Mutating a minibinder against a phasin

An arginine flanked by tyrosines and leucines marks a mostly helical binding site on our target, a phasin family protein from Pseudophaeobacter. The interfaces here are computer models, and every effect on binding is predicted from them, not measured.

Target: MTKTKQGHGARPNGQTASPFNSPLNFLQLLGTITKAQASGWQQVVRMNQEYLEFLNQRLERDRELSTDLADKKDPAEAWSALVEFYQTAQRDYAAEVDRLTELYANGARAATADIQQQLEETSAMAMNSAFNAASATKSDAV

Starting binder, 72 residues: SKLSEWKKEIFKLVLPAIAFDVKIAGLYGNAEEILRDFFEAVVAADDDDDDDDDEEVFEEFLEEFEEFLEEL

The predicted pose of the binder on its target:
């Protein structure tokens, strides 16, 4: 059982080894670009949603402060409420910066991973094309 | 009635933080309405409500509030 392919076939002396010699590779590239654009849009949407939730939280805390101050009859209690309001504001803004930074970093890691995968796939396709061209030449010689 | 002096001082200290929140939210066109809602909530809890004093005090706060919004 030694025959793995037909013993003859009209093959040209060489094959074109262009990275864009296949419509399938071009369509895969377009599909990859489209996926990357959709992923980037989803990231923008997530960051906008987080930011809008944060703004709503801040405006709610402002409204709650008016209620807190209305309940205070002693200047010391009102001062304490004010100090707590500013401390909460500092924490809220710092936490928001941290959340947006993490969302951005997650998006950047995902985009980097996608780029690395694309480079690996492109390199593999180029190597397979070169191997196939070399194998076709070797098969003709044999 | 008169808004107590210590409440006026507390209000002045709150104005920058509220102005910053209003600026971040992009609500410049609603700045007076937002401040008035805040002021009326606090004044409504004050048993010594006086319409004449309240409006004059509000206008002082509004002027300071709008100055903060312009600086930001």
């Amino acid at each position: 059982m030694t025959k793995t392919k037909q013993g003859h076939g009209a093959r040209p002396n060489g094959q074109t080894a262009s990275p864009f010699n296949s419509p399938l590779n071009f369509l895969q590239l377009l599909g990859t670009i489209t996926k990357a654009q959709a992923s980037g849009w989803q990231q923008v949407v997530r960051m906008n949603q987080e930011y809008l939730e944060f703004l709503n939280q801040r405006l709610e805390r402002d409204r709650e402060l008016s209620t807190d101050l209305a309940d205070k009859k002693d200047p010391a209690e009102a001062w304490s409420a004010l100090v707590e309001f500013y401390q909460t504001a500092q924490r809220d803004y710092a936490a928001e910066v941290d959340r947006l930074t993490e969302l951005y970093a997650n998006g950047a890691r995902a985009a980097t991973a996608d780029i690395q995968q694309q480079l690996e796939e492109t390199s593999a396709m180029a190597m397979n094309s070169a191997f196939n061209a070399a194998s076709a030449t070797k098969s003709d010689a044999v | 009635s008169k808004l107590s002096e210590w409440k006026k001082e507390i209000f002045k200290l709150v104005l920058p933080a509220i102005a910053f929140d209003v600026k971040i939210a992009g609500l410049y066109g609603n700045a007076e309405e937002i401040l008035r809602d805040f002021f009326e909530a606090v004044v409504a809890a004050d048993d010594d409500d006086d319409d004449d004093d309240d409006e004059e005090v509000f206008e002082e706060f509004l002027e300071e509030f709008e100055e903060f919004l312009e600086e930001l």

The binder's first helix runs from Trp6, against the target's Lys72 to Pro75, to Ala25, against the target's Leu55. Its second helix rests Phe38 on the target's Asp62, Leu65 and Ser66. Each design mutates the parent sequence, meaning the best binder so far.

Should we expect D21E to leave binding intact? Result: no, predicted binding worsens. The binder's Asp21 forms a salt bridge with the target's Arg58 and a hydrogen bond to Tyr93, close to the like-charged Asp62. Glutamate keeps all of this while shifting its packing from Asp62 to Tyr93, so the longer side chain may simply fit less well.

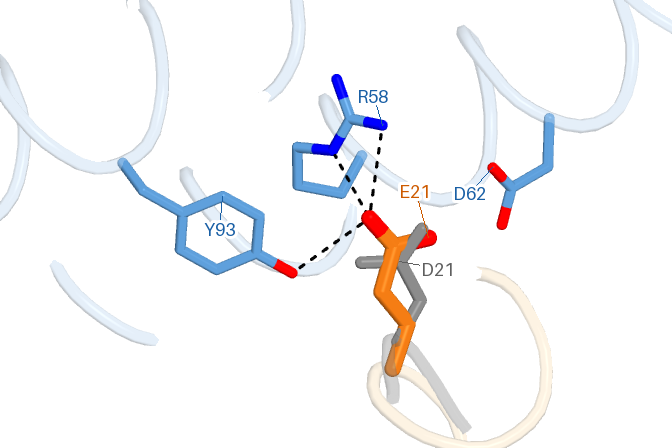
D21E beside the target's Arg58, Asp62 and Tyr93, with the old side chain gray, the new one orange and target residues blue. In every panel, a dashed line is a polar contact in that particular model; the text goes by what most predictions agree on, which may be fewer bonds.

Should the P16V variant bind worse than the parent sequence? Result: yes, it is predicted to be far worse. The binder's Pro16 only grazes the target's Tyr86, yet the variant cannot be placed reliably on the target. Proline may matter by shaping the first helix.

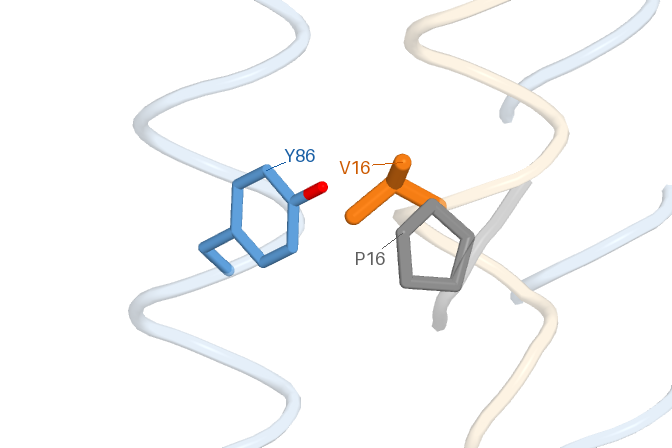
P16V near the target's Tyr86.

If we swap in V14F/I24W/A25M, does the binder hold on any differently? Result: yes, its predicted hold weakens. At binder position 14, phenylalanine keeps the target's Leu65 but trades Leu82 for Asp62 and Phe85. Trp24 retains isoleucine's contacts with the target's Tyr51 and Leu55, and Met25 reaches past Leu55 to Leu59. Elsewhere, contacts form with the target's Leu69 and Lys73, while Ile10 leaves Ala78 and Ala45 leaves Ala70. The added bulk may shift the binder, though no single mutation can be blamed.

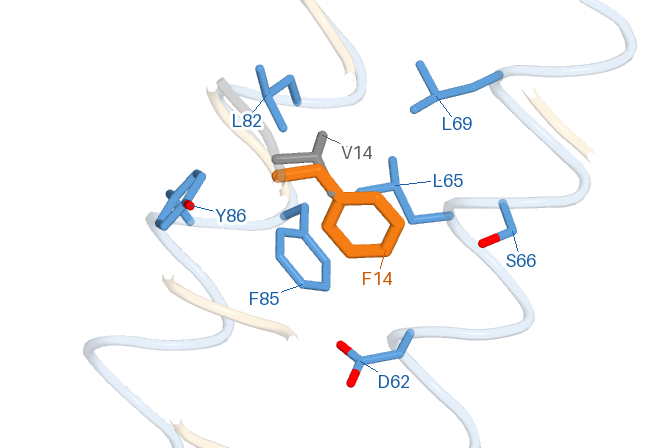
V14F among the target's Asp62, Leu65, Leu82 and Phe85.

Is K7R/I10F/D21Q likely to change binding? Result: yes, the prediction is far worse. In the parent sequence, Lys7 skims the target's Leu69 and Lys72, and Ile10 nestles among Leu69, Ala78, Trp79 and Leu82. The variant has no dependable bound model. Neutral Gln21 cannot form a salt bridge to the target's Arg58, a plausible cost, but the other mutations may contribute.

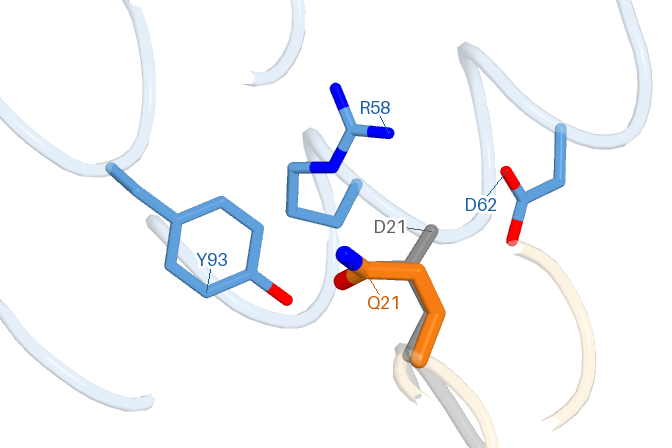
D21Q laid onto the earlier design's pose, with the target's Arg58, Asp62 and Tyr93.

Would I18A/F20L/D21E bind less well than the parent sequence? Result: yes, far less well by prediction. The binder's Ile18 lightly touches the target's Asp62 and Phe20 lies against Tyr93, but the new interface is too uncertain to read. D21E is already unfavorable alone, and trimming its hydrophobic neighbors may compound that.

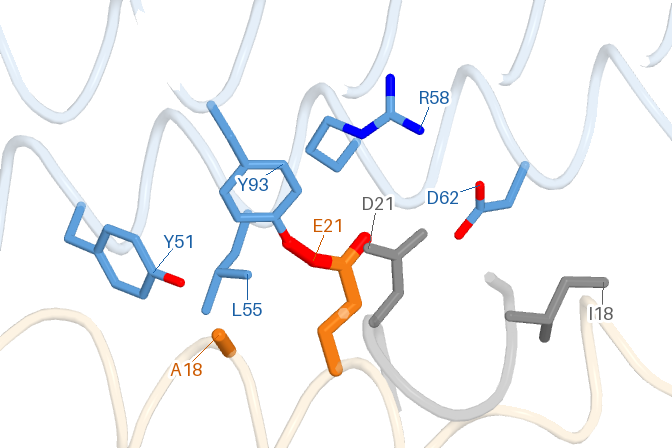
D21E and I18A near the target's Arg58, Asp62 and Tyr93.

Does swapping in L27D alter the binder's grip? Result: yes, the expected grip is weaker. Leu27, in the binder's second helix, brushes the target's Leu59. The variant's placement is uncertain, but a charge probably suits this greasy neighbor poorly.

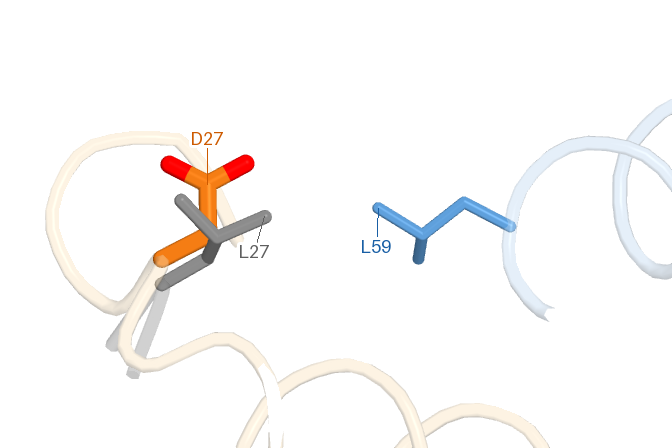
L27D beside the target's Leu59.

Should we expect binding to stay intact with P16V/A17T/L27I? Result: no, it comes out far worse in the model. The binder's Ala17 sits on the target's Phe85 and Tyr86, while Pro16 and Leu27 make only glancing contact. No trustworthy complex emerges. P16V is similarly damaging alone, so we learn little about its companions.

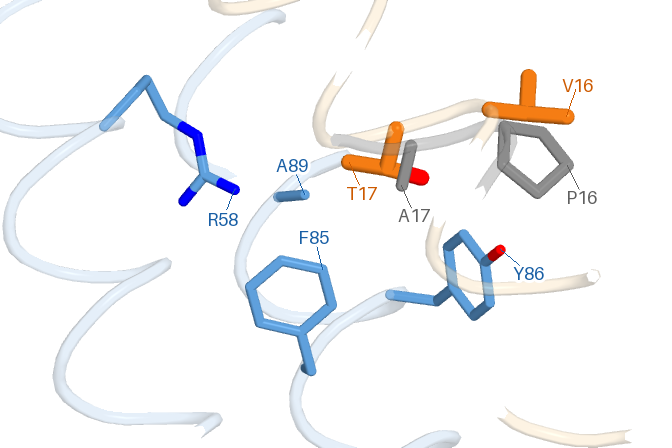
A17T and P16V near the target's Phe85, Tyr86 and Ala89.

Should A25V fall behind the parent sequence? Result: yes, far behind in predicted binding. The binder's Ala25 rests against the target's Leu55, and with valine the binding position becomes uncertain. Valine branches next to the backbone, which may crowd this spot or strain the helix.

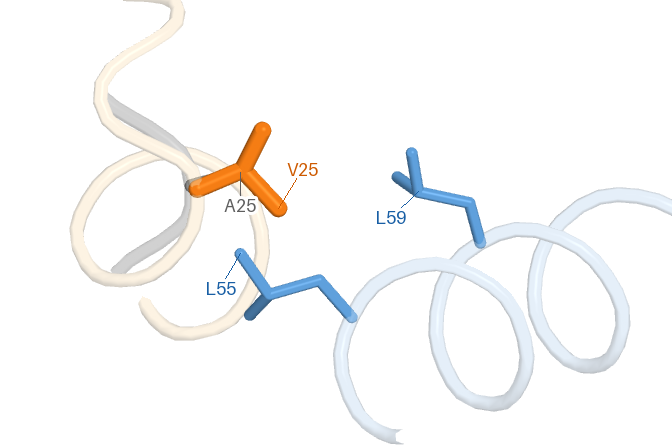
A25V beside the target's Leu55 and Leu59.

With A17Q swapped in, does the binder hold on differently? Result: yes, it is predicted to hold on better. Glutamine keeps alanine's contacts with the target's Phe85 and Tyr86 and extends to Ala89. Covering more of this patch apparently outweighs the binder's Leu13 leaving the target's Trp79 and Phe38 leaving Asp62. A17Q joins the parent sequence.

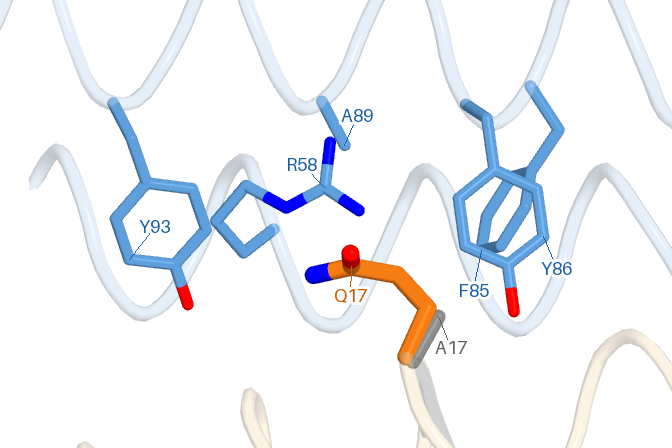
A17Q with the target's Phe85, Tyr86 and Ala89.

Do we expect F11M to change binding? Result: yes, the prediction improves. The binder's Phe11 has no consistent target contact, and methionine only brushes the target's Leu69. However, the binder's Lys7 gains hydrogen bonds to the target's backbone at Leu69 and Lys72. The flexible methionine may let this end of the helix settle closer. F11M is carried forward.

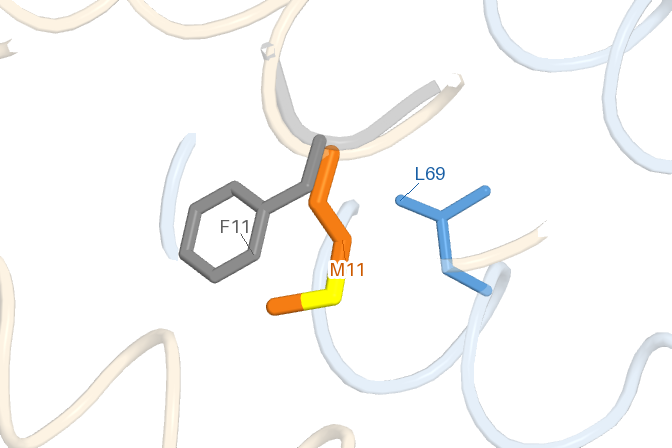
F11M near the target's Leu69.

Should I24M bind worse than the parent sequence? Result: no, predicted binding is about the same. Binder residue 24 gives up the target's Tyr51 and Leu55 for Tyr93, seemingly an even exchange of hydrophobic contact. Isoleucine stays.

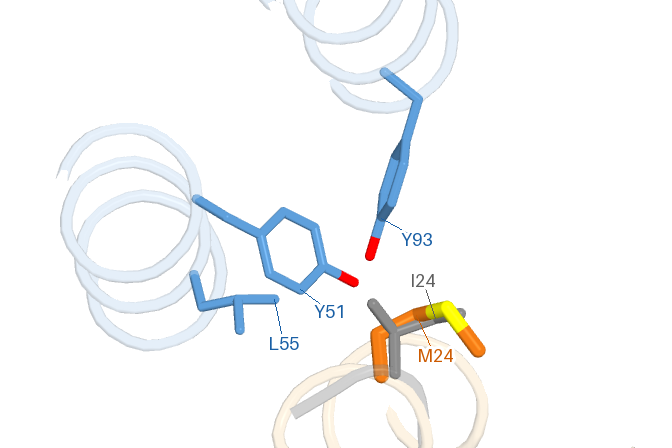
I24M among the target's Tyr51, Leu55 and Tyr93.

If we swap in S4P/I10D/A41V, does the hold change? Result: yes, the modelled hold improves. Binder position 4, in a loop, makes no stable contact either way. Val41 settles against the target's Ser66, where alanine only skimmed Ser66 and Ala70. Asp10 keeps the target's Leu82 but loses isoleucine's Leu69, Ala78 and Trp79, and Trp6 leaves Lys72. These contacts do not readily explain the gain, and no mutation can claim it alone. All three enter the parent sequence.

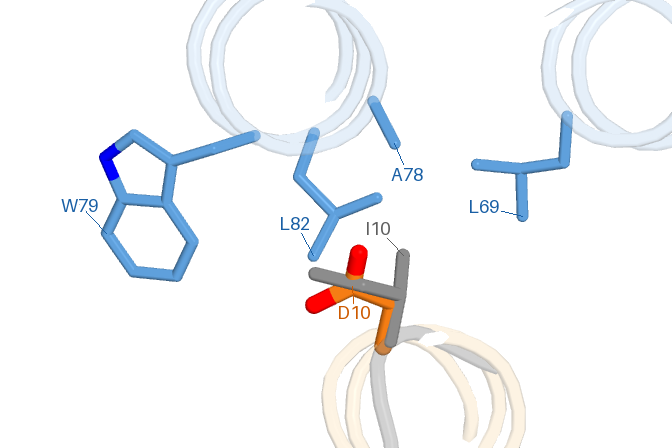
I10D with the target's Leu69, Ala78, Trp79 and Leu82.

Is V14M/V41L/D46Q expected to leave binding intact? Result: no, the prediction worsens. The binder's Val14 by now touches the target's Leu65, Leu82 and Phe85, and methionine keeps only Leu65. Leu41 moves from the target's Ser66 to Arg63, and residue 46 trades a faint touch on Lys73 for one on Ala70. The binder's Phe38 slides from the target's Leu65 toward Asp62 and Arg63, and Leu27 loses Leu59. Although Val42 gains the target's Ala70, the lost hydrophobic packing is a likely cost.

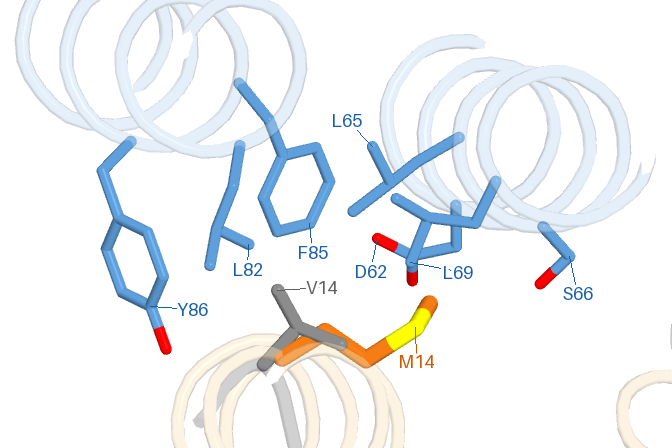
V14M among the target's Leu65, Leu82 and Phe85.

Would F20L bind less well than the parent sequence? Result: no, about equally well by prediction. Leucine lies against the target's Tyr93 as phenylalanine does, suggesting that an aromatic ring is optional here. The parent sequence keeps Phe20.

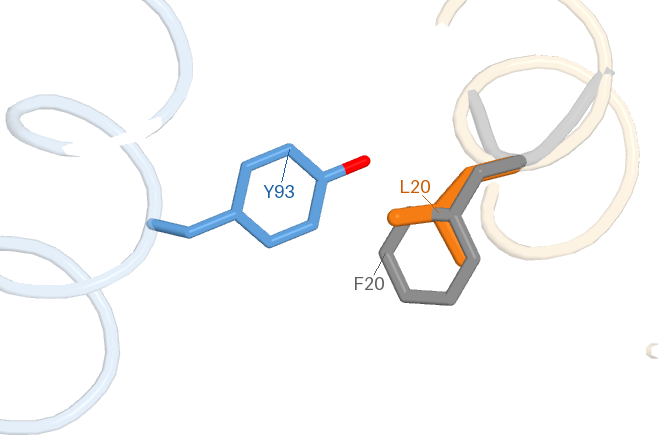
F20L against the target's Tyr93.

Does the binder grip differently with D10A/V14A/Q17I? Result: not really, the predicted grip is much the same. Ala10 still meets the target's Leu82, Ala14 loosens valine's contact with Leu65, Leu82 and Phe85, and Ile17 keeps Phe85 and Tyr86 but loses Ala89. Gains and losses could be cancelling, and none of these mutations is kept.

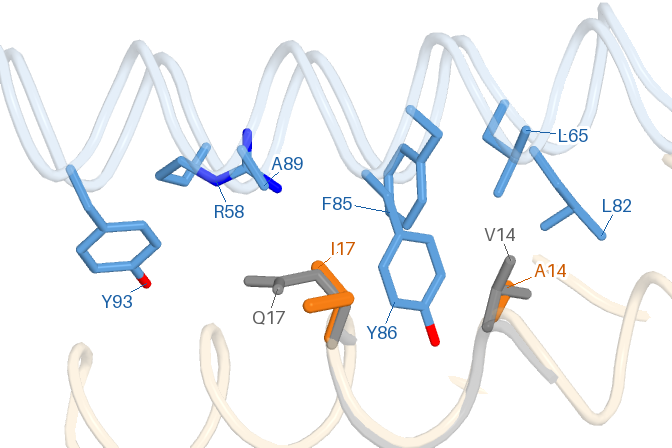
Q17I and V14A near the target's Leu65, Leu82, Phe85, Tyr86 and Ala89.

Should we expect I24M to change binding in the current parent sequence? Result: no, predicted binding stays about level. The binder's Ile24 now only grazes the target's Tyr51, Leu55 and Tyr93. Methionine leans on Tyr93 while the binder's Leu27 loses the target's Leu59, perhaps another even trade. Ile24 remains.

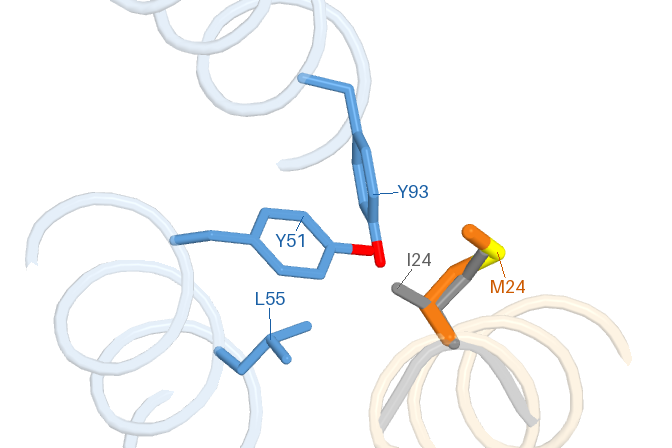
I24M with the target's Tyr51, Leu55 and Tyr93.

Should D53E bind worse than the parent sequence? Result: no, the prediction is about the same. In the binder's third helix, neither acid makes lasting contact with the target, which probably explains the indifference. Asp53 stays.

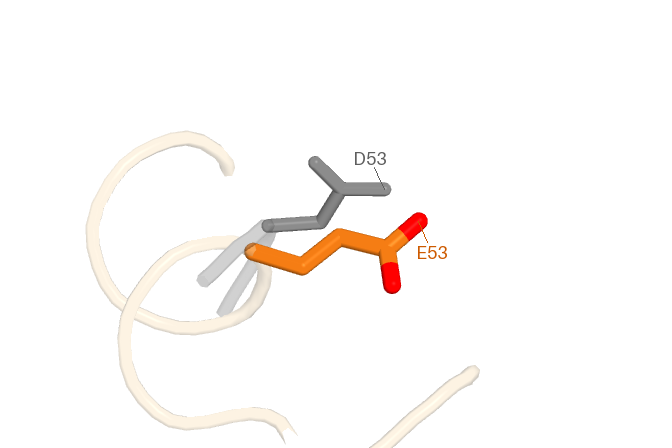
D53E, with no target residue close enough to draw.

If we swap in F38Q, does the binder hold on any differently? Result: yes, its predicted hold is far weaker. The binder's Phe38 covers the target's Leu65 and Ser66. Glutamine keeps Ser66 but abandons Leu65 for Asp62 and Arg63, and the binder's Leu27 loses the target's Leu59. A polar amide is probably a poor substitute for a ring against leucine.

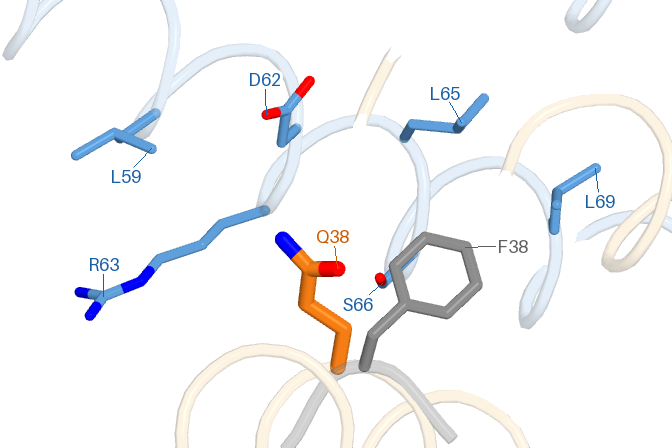
F38Q near the target's Asp62, Arg63, Leu65 and Ser66.

The best design carries S4P/I10D/F11M/A17Q/A41V. It is predicted to bind far better than the starting binder, with a confidently modelled interface.

Final binder: SKLPEWKKEDMKLVLPQIAFDVKIAGLYGNAEEILRDFFEVVVAADDDDDDDDDEEVFEEFLEEFEEFLEEL

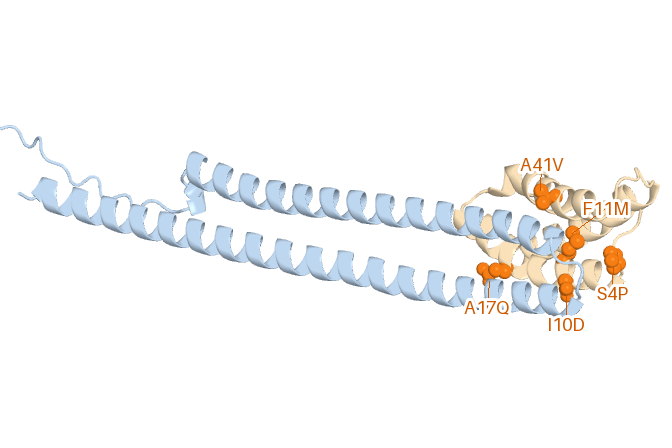
The final complex, with the target pale blue, the binder pale orange and side chains that differ from the start as orange spheres.

So what does this target want? The predictions favor a short acid at binder position 21 facing the target's Arg58 and Tyr93, a large hydrophobic residue at 38 over Leu65, and glutamine over alanine at 17 along Phe85, Tyr86 and Ala89. They favor Met11, which comes with hydrogen bonds from Lys7 to the target's backbone. The binder's Trp6, Leu13 and Val14 complete the first helix's footing on the target's Pro75, Ala78, Leu82 and Leu65, while Val41 and Val42 meet Ser66.

The predictions also favor keeping the binder's Pro16, a small Ala25 and a hydrophobic Leu27. Valine at 16 or 25, aspartate at 27, glutamate at 21 and glutamine at 38 are the substitutions to avoid. Extra bulk at 14 is suspect, though it appears only alongside other mutations. There is more freedom at 20 and 24, where leucine and methionine respectively are tolerated, and position 10 does not appear to need a large hydrophobic side chain.